# Nanobody replacements against a bacterial plasmid stabilization protein

The target was a bacterial plasmid stabilization system protein, possibly a single domain of it.

Target sequence: MHNIFYTPQAQKDLADIRDFIEKNDPEIAIKVIETIFFYINNLSLFPHIGKQSNSQLWCREIIEPTFRYRIIYEYDGTHVRVVAIFKYKNM

Starting nanobody, numbered sequentially along the chain: QVQLVESGGGSVQAGGSLRLSCAASGYTSSIYLFGWFRQAPGKEREGVAALYRAVNFTYYADSVKGRFTVSLDNAKNTVYLQMNSLKPEDTALYYCAASVRRDFRLGSEEYYDYWGQGTQVTVSA

This is the structural model for those sequences.
């Protein structure tokens, strides 16, 4: 099992996602955050399942399929480091 | 196994503050999530706050947002609940809980594996 670390940007992204959604629907905000954590936590067992990033060789990405959040992470063979989390949008 | 011990409960007038502590011991490296729950007389136990350990991410019930703060001291394996601007409605037995499950749920008590004995908080008008 691999330890999972979060960058300051990833931590801010999580808080921003929760804060944005809960203004209109606090129950959905909880479900979104729980779902994101579920897929990130699976990386502790399966760190290679993410597609290799087009922009950086050692970055990978997974898509949380329910709410369609992209999770960008690094994997160096020992640790998983979550770099960014965002909902796919143009731009 | 994990053991949880709450402390810091007591009686306070409305508008006052209390800080609850929950000391975790045993196999604490397995803990993903800490939760605070409360049960008022004649009511079902309800989630109050939660803290996801790995990222220090917090959740609060609507009734306590802006008044309560959950925090963690990893060095002491102790989670805290700072309760400010207390109301009589906050009177309850407060429980600390811990989840060792990767598929945890922030506010759902059935997803917490370990529980403390509870500490009483009484808020007088």
């Amino acid at each position: 099992m691999h330890n999972i670390f979060y960058t300051p940007q990833a931590q801010k992204d999580l808080a921003d996602i929760r804060d944005f959604i809960e203004k209109n629907d606090p129950e959905i905000a909880i479900k979104v955050i729980e779902t994101i954590f579920f897929y990130i936590n699976n990386l502790s067992l399966f760190p290679h399942i993410g597609k290799q990033s087009n922009s950086q060789l050692w970055c990978r990405e997974i898509i949380e399929p329910t709410f369609r959040y992209r999770i960008i992470y690094e994997y160096d063979g020992t640790h998983v480091r979550v770099v960014a989390i965002f909902k796919y949008k143009n731009m | 196994q994990v053991q949880l011990v709450e402390s810091g409960g007591g009686s306070v007038q409305a508008g006052g503050s209390l800080r609850l502590s929950c000391a975790a011991s045993g196999y604490t490296s397995s803990i993903y999530l800490f939760g605070w729950f409360r049960q008022a007389p004649g009511k079902e136990r309800e989630g109050v706050a939660a803290l996801y350990r790995a990222v220090n991410f917090t959740y609060y019930a609507d009734s306590v947002k802006g008044r309560f703060t959950v925090s963690l001291d990893n060095a002491k394996n102790t989670v805290y609940l700072q309760m400010n601007s207390l109301k009589p409605e906050d009177t309850a037995l407060y429980y600390c809980a811990a989840s060792v499950r990767r598929d945890f749920r922030l506010g759902s008590e059935e997803y917490y594996d370990y529980w403390g004995q509870g500490t009483q908080v009484t808020v007088s008008a």

All structures and effects on binding described here were computed, and none was measured in an experiment.

## Y52->F and R102->S

In the binder's CDR2, Y52 lay against target Y6 and F37 and hydrogen-bonded to N41. R102, in CDR3, contacted target M1, N41 and L45. The variant came out behind the starting design in the prediction. No reliable pose emerged, so the cost could have come from losing the tyrosine hydroxyl, the arginine's reach, or both.

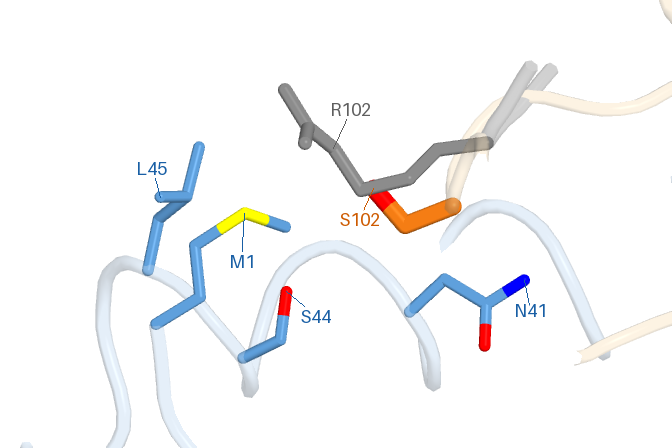
R102->S near target M1, N41 and L45, with the old side chain gray, the new one orange and target residues blue. In every panel, a dashed line is a polar contact in that particular model; a bond that most other predictions lack is treated as absent in the text.

## V55->I and G107->L

Binder V55, in CDR2, touched target Y6, Q11, L14 and F37, while G107, in CDR3, had no lasting contact. These replacements were expected to help greatly, and the variant became the working design.

I55 retained only target Y6 and Q11, but L107 reached I30. Binder Y52 gained a hydrogen bond to target Y6, and binder Y59 gained contact with target R18 and a hydrogen bond to the P26 backbone. Covering the hydrophobic I30 plausibly contributed, although neither replacement was tested alone.

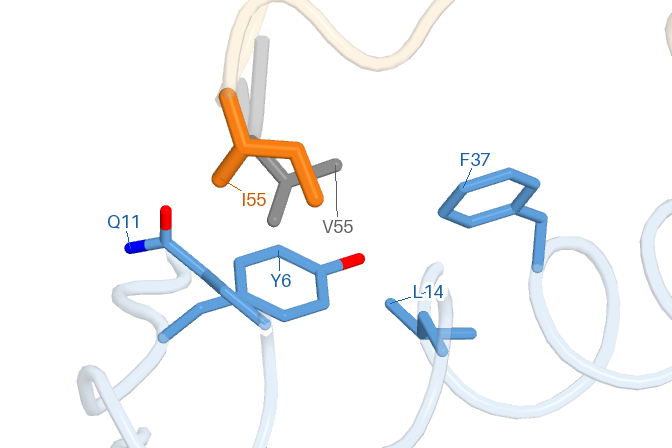
V55->I beside target Y6, Q11, L14 and F37.

## Y52->H and F57->V

Binder Y52 now hydrogen-bonded to target Y6 and N41, and F57, also in CDR2, rested on target L14, R18, I33 and F37. The prediction put this variant far behind. Its placement was uncertain, but the smaller side chains probably could not cover the same surface.

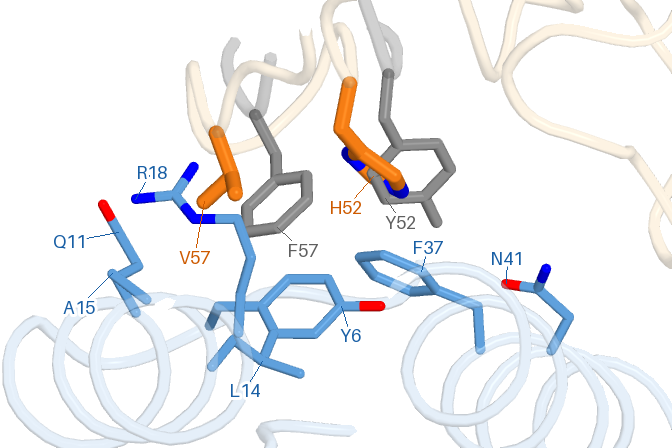
Y52->H and F57->V near target Y6, L14, R18, F37 and N41.

## Y32->F and L107->F

Binder Y32, in CDR1, only grazed target N41, and binder L107 sat on target I30. The pair came out ahead in the prediction and entered the working design. F32 settled against target N41, F107 stayed on I30, and binder Y59 added contact with target A29. A broad ring may cover I30 better than leucine, though the credit could not be divided.

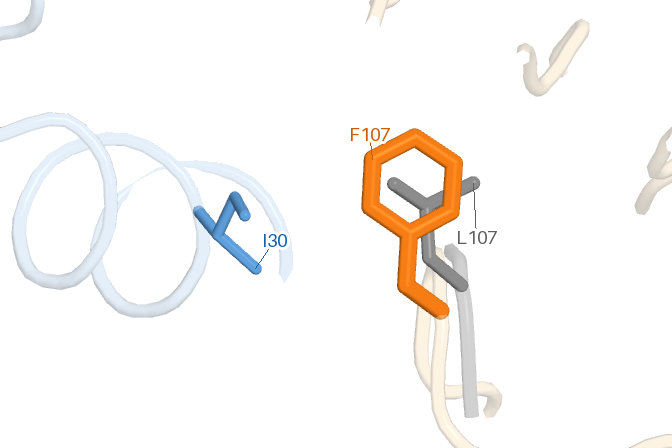
L107->F beside target I30.

## Y52->D and F107->G

Binder Y52 supplied a ring and hydrogen bonds around target Y6, F37 and N41, while F107 covered target I30. Replacing both was expected to hurt badly. The model found no dependable pose. Aspartate is short and charged, likely a poor match for an aromatic patch, and glycine has no side chain to offer I30.

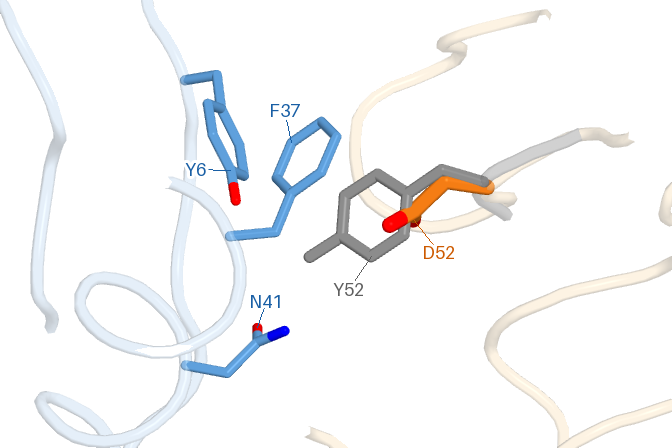
Y52->D near target Y6, F37 and N41, with the variant laid onto the earlier pose.

## R102->V and R105->H

In CDR3, binder R102 lay along target N41 and L45, and R105 along target E34. This variant fell far behind in the prediction. V102 touched only N41, H105 kept E34 and hydrogen-bonded to it, and binder Y59 left target A29. The added bond may not have offset losing arginine's length or positive charge.

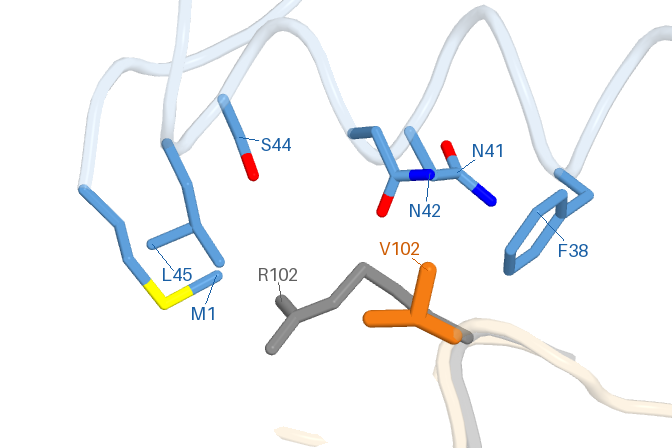
R102->V near target N41, N42 and L45.

## T58->R and R102->L

Binder T58, in CDR2, hydrogen-bonded through its backbone to target R18, and binder R102 contacted target N41 and L45. The replacements were expected to hurt considerably, and no trustworthy pose resulted. An arginine at 58 might repel target R18, while leucine at 102 lacks arginine's long reach and polar tip.

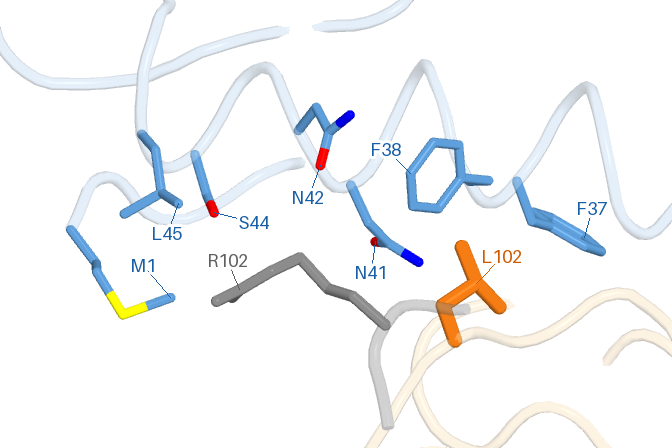
R102->L near target N41, N42 and L45, with the variant laid onto the earlier pose.

## T58->P and R102->Q

The same binder positions changed again, T58 at target R18 and R102 at target N41 and L45. The variant came out far behind in the prediction.

P58 preserved the backbone bond, but Q102 reached only N41, and binder Y59 lost its hydrogen bonds to target E22 and the P26 backbone. Proline may have shifted its neighbor, and glutamine may have been too short to replace arginine.

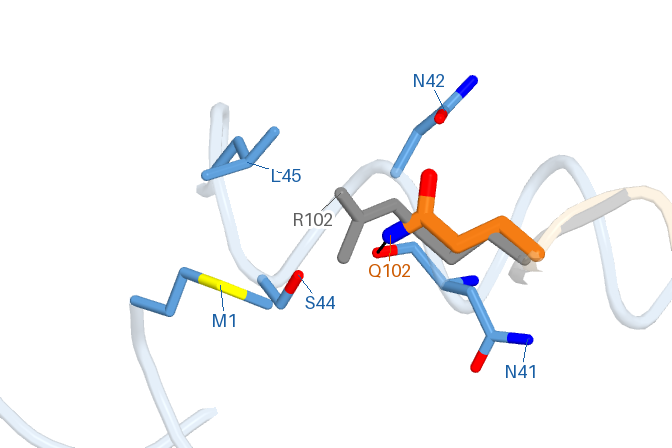
R102->Q near target N41, N42 and L45.

## F57->V and D103->P

Binder F57 spanned target L14, R18, I33 and F37, and D103, in CDR3, touched target F38. Together the replacements were expected to hurt severely. With no convincing pose, the cause remained open: valine could leave the hydrophobic patch underfilled, and proline could distort the loop.

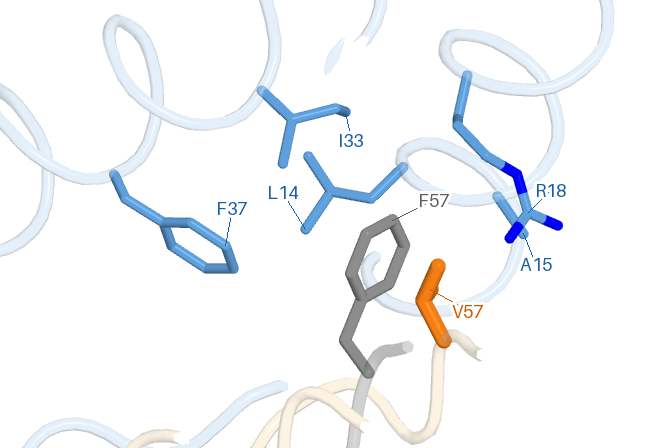
F57->V near target L14, R18, I33 and F37.

## T58->D and Y59->V

Next to binder T58 and its backbone bond to target R18, Y59 lay on target R18, A29 and I30 and hydrogen-bonded to E22 and the P26 backbone. The prediction placed the variant behind the working design.

D58 kept the backbone bond and added a salt bridge to R18, but V59 merely brushed R18 and I30. The attractive charge pair apparently did not repay the loss of tyrosine's ring and hydroxyl.

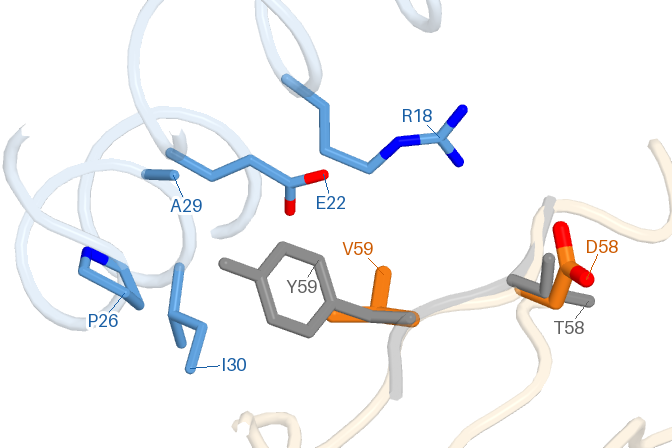
T58->D and Y59->V near target R18, E22, P26, A29 and I30.

## F32->Y and E109->R

Binder F32 rested on target N41, while E109, in CDR3, made no persistent contact. This combination was expected to help and was carried into the working design.

Y32 stayed on N41, R109 also lacked a lasting contact, and binder R102 gained a hydrogen bond to target N42. The replaced residues' own contacts did not explain the gain, though the charge reversal may have acted indirectly on the loop.

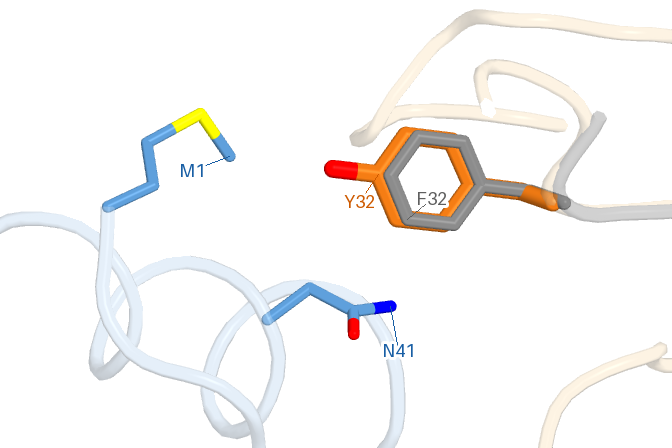
F32->Y near target M1 and N41.

## Y59->F and F104->A

Binder Y59 hydrogen-bonded to target E22 and the P26 backbone, and F104, in CDR3, met target F37. The variant came out behind in the prediction.

F59 covered target R18, A29, I30 and I33 but could not make those bonds, and A104 only skimmed target E34. Binder Y52 also lost target Y6 and its bond to N41. Removing the ring at 104 may have loosened the cluster around F37, adding to any cost of the missing hydroxyl.

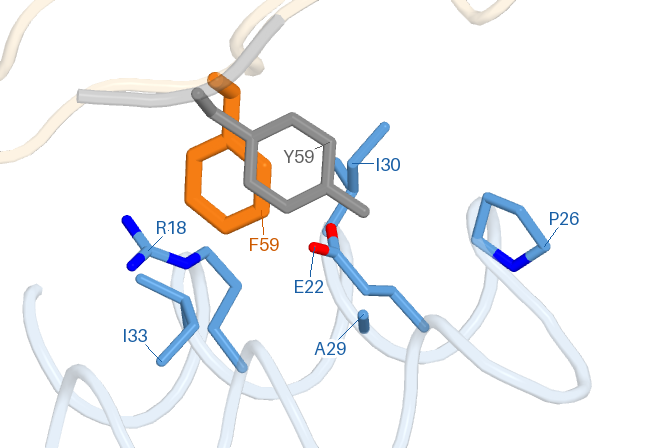
Y59->F near target R18, E22, P26, A29, I30 and I33.

## Y59->L and F104->Y

Binder Y59 joined ring contacts on target R18, A29 and I30 with hydrogen bonding, and F104 lay against target F37. These replacements were expected to hurt greatly.

L59 touched only target R18 and I33, and Y104 traded F37 for N41. Binder Y32 left target N41, R102 lost its bond to N42, and L106 left I30. New contacts included binder D62 on target P26, but binder K65 approached the like-charged target R18. The interface seemed to have shifted to a poorer fit.

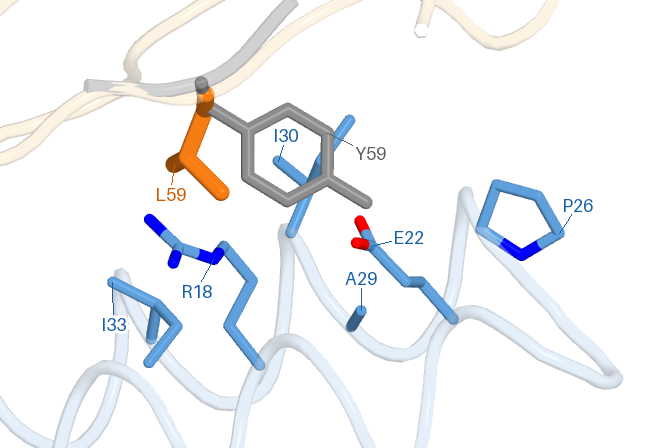
Y59->L near target R18, E22, P26 and I33.

## F57->H and F104->W

Binder F57 and F104 shared target F37, with F57 also covering L14, R18 and I33. In the prediction, the variant landed far behind.

The nanobody adopted a different pose. H57 hydrogen-bonded to target Y6 and N41 and touched F37 and I40, while W104 met I33 and F37 and made a backbone hydrogen bond to R18. A more polar ring at 57 and a bulkier one at 104 may have been incompatible with the original fit.

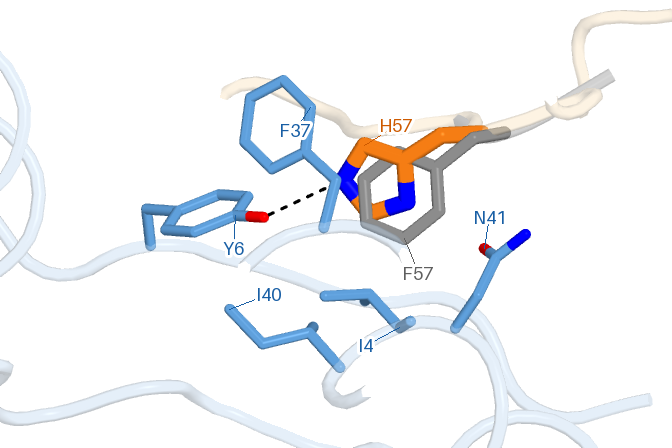
F57->H near target Y6, F37, I40 and N41, with the old binder laid onto the new pose.

## F57->Y and D103->G

Binder F57 reached target L14 as well as R18, I33 and F37, and D103 lay on target F38. The pair was expected to hurt substantially.

Y57 lost L14, and G103 scarcely reached F38. Binder R102 gained a backbone hydrogen bond to target N41, while binder Y59 left target A29. A hydroxyl may sit poorly beside L14, and glycine may have made CDR3 too flexible.

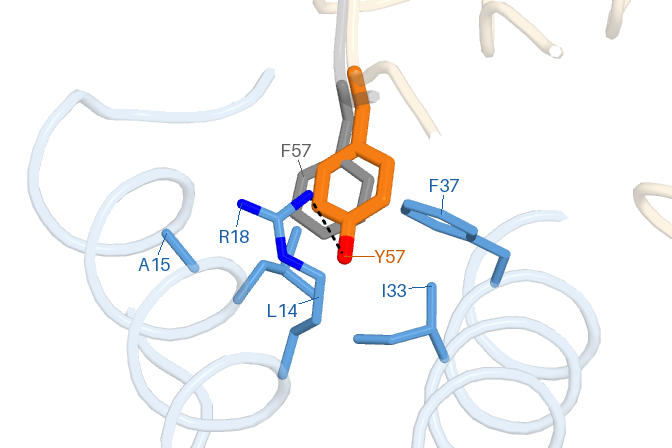
F57->Y near target L14, R18, I33 and F37.

## Y52->L and T58->W

Binder Y52 touched target Y6 and F37 and hydrogen-bonded to Y6 and N41, while the T58 backbone held target R18. The prediction left this variant far behind.

L52 retained only F37. W58 kept the backbone bond and leaned on R18, but binder D62 came near the like-charged target E22. Extra bulk at 58 apparently could not replace tyrosine's polar links.

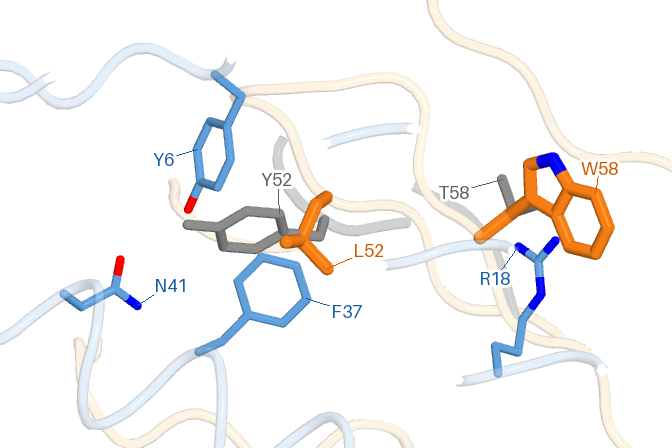
Y52->L and T58->W near target Y6, R18, F37 and N41.

## Y32->L and F57->I

Binder Y32 rested on target N41, and F57 bridged target L14, R18, I33 and F37. Exchanging both rings was expected to hurt heavily.

L32 hardly touched N41, and I57 kept only L14. Binder Y59 picked up target I33 but lost A29 and its bonds to E22 and P26. Hydrophobicity alone seemed insufficient without the breadth of a ring.

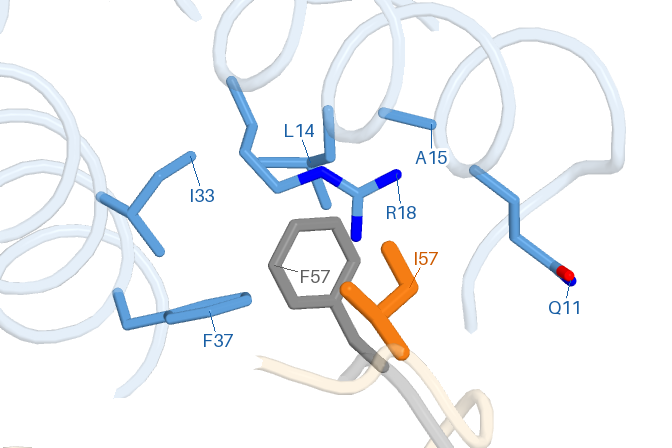
F57->I near target L14, R18, I33 and F37.

## I55->V and F107->G

Binder I55 contacted target Y6, Q11 and F37, and F107 covered target I30. Restoring the starting residues put the variant far behind in the prediction, without a reliable pose. Only R109 still differed from the start, which suggested that it could not sustain the gains without the larger hydrophobic side chains at one or both positions.

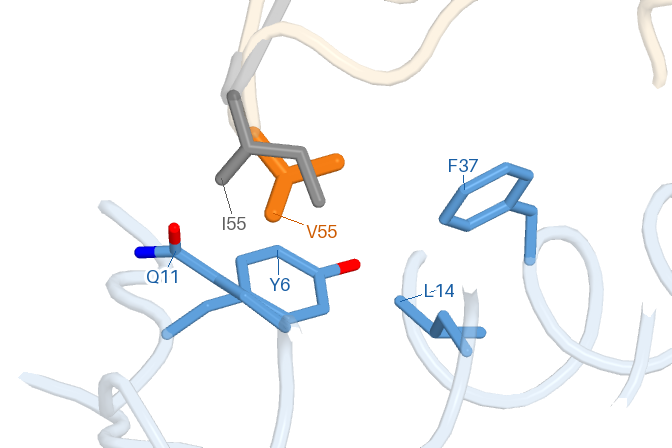
I55->V near target Y6, Q11, L14 and F37.

## The final design

The best design overall carried V55->I, G107->F and E109->R. It came out far ahead of the start in the prediction, with a confidently modelled interface.

Final sequence: QVQLVESGGGSVQAGGSLRLSCAASGYTSSIYLFGWFRQAPGKEREGVAALYRAINFTYYADSVKGRFTVSLDNAKNTVYLQMNSLKPEDTALYYCAASVRRDFRLFSREYYDYWGQGTQVTVSA

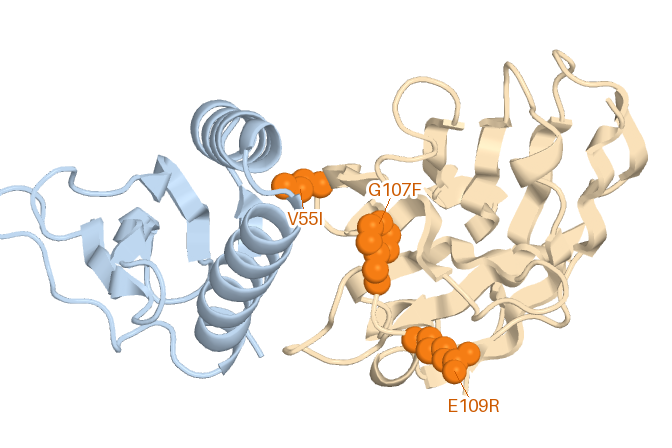
The final complex, with the target pale blue, the binder pale orange and side chains that differ from the start as orange spheres.

## What this target wants from a binder

The predictions favored broad hydrophobic coverage of a largely helical face, edged with hydrogen bonds. Because replacements came in pairs, each preference is an inference.

Around target F37, they favored phenylalanine at binder 57 and 104, with isoleucine at 55 reaching target Y6 and Q11. Target I30 suited a large hydrophobic residue at binder 107, next to L106. Tyrosine was preferred at binder 52, bonding to target Y6 and N41, and at binder 59, bonding to target E22 and the P26 backbone. Near target N41 and N42, they favored arginine at binder 102 and either aromatic residue tried at 32. Binder T58, K65, D103 and R105 completed the interface at target R18, E22, F38 and E34, respectively.

The predictions argued against shrinking the binder's interface rings, removing the hydroxyls at 52 and 59, adding polarity at 57, shortening 102, or placing glycine at 107. A new salt bridge or hydrogen bond did not compensate when established contacts were lost alongside it.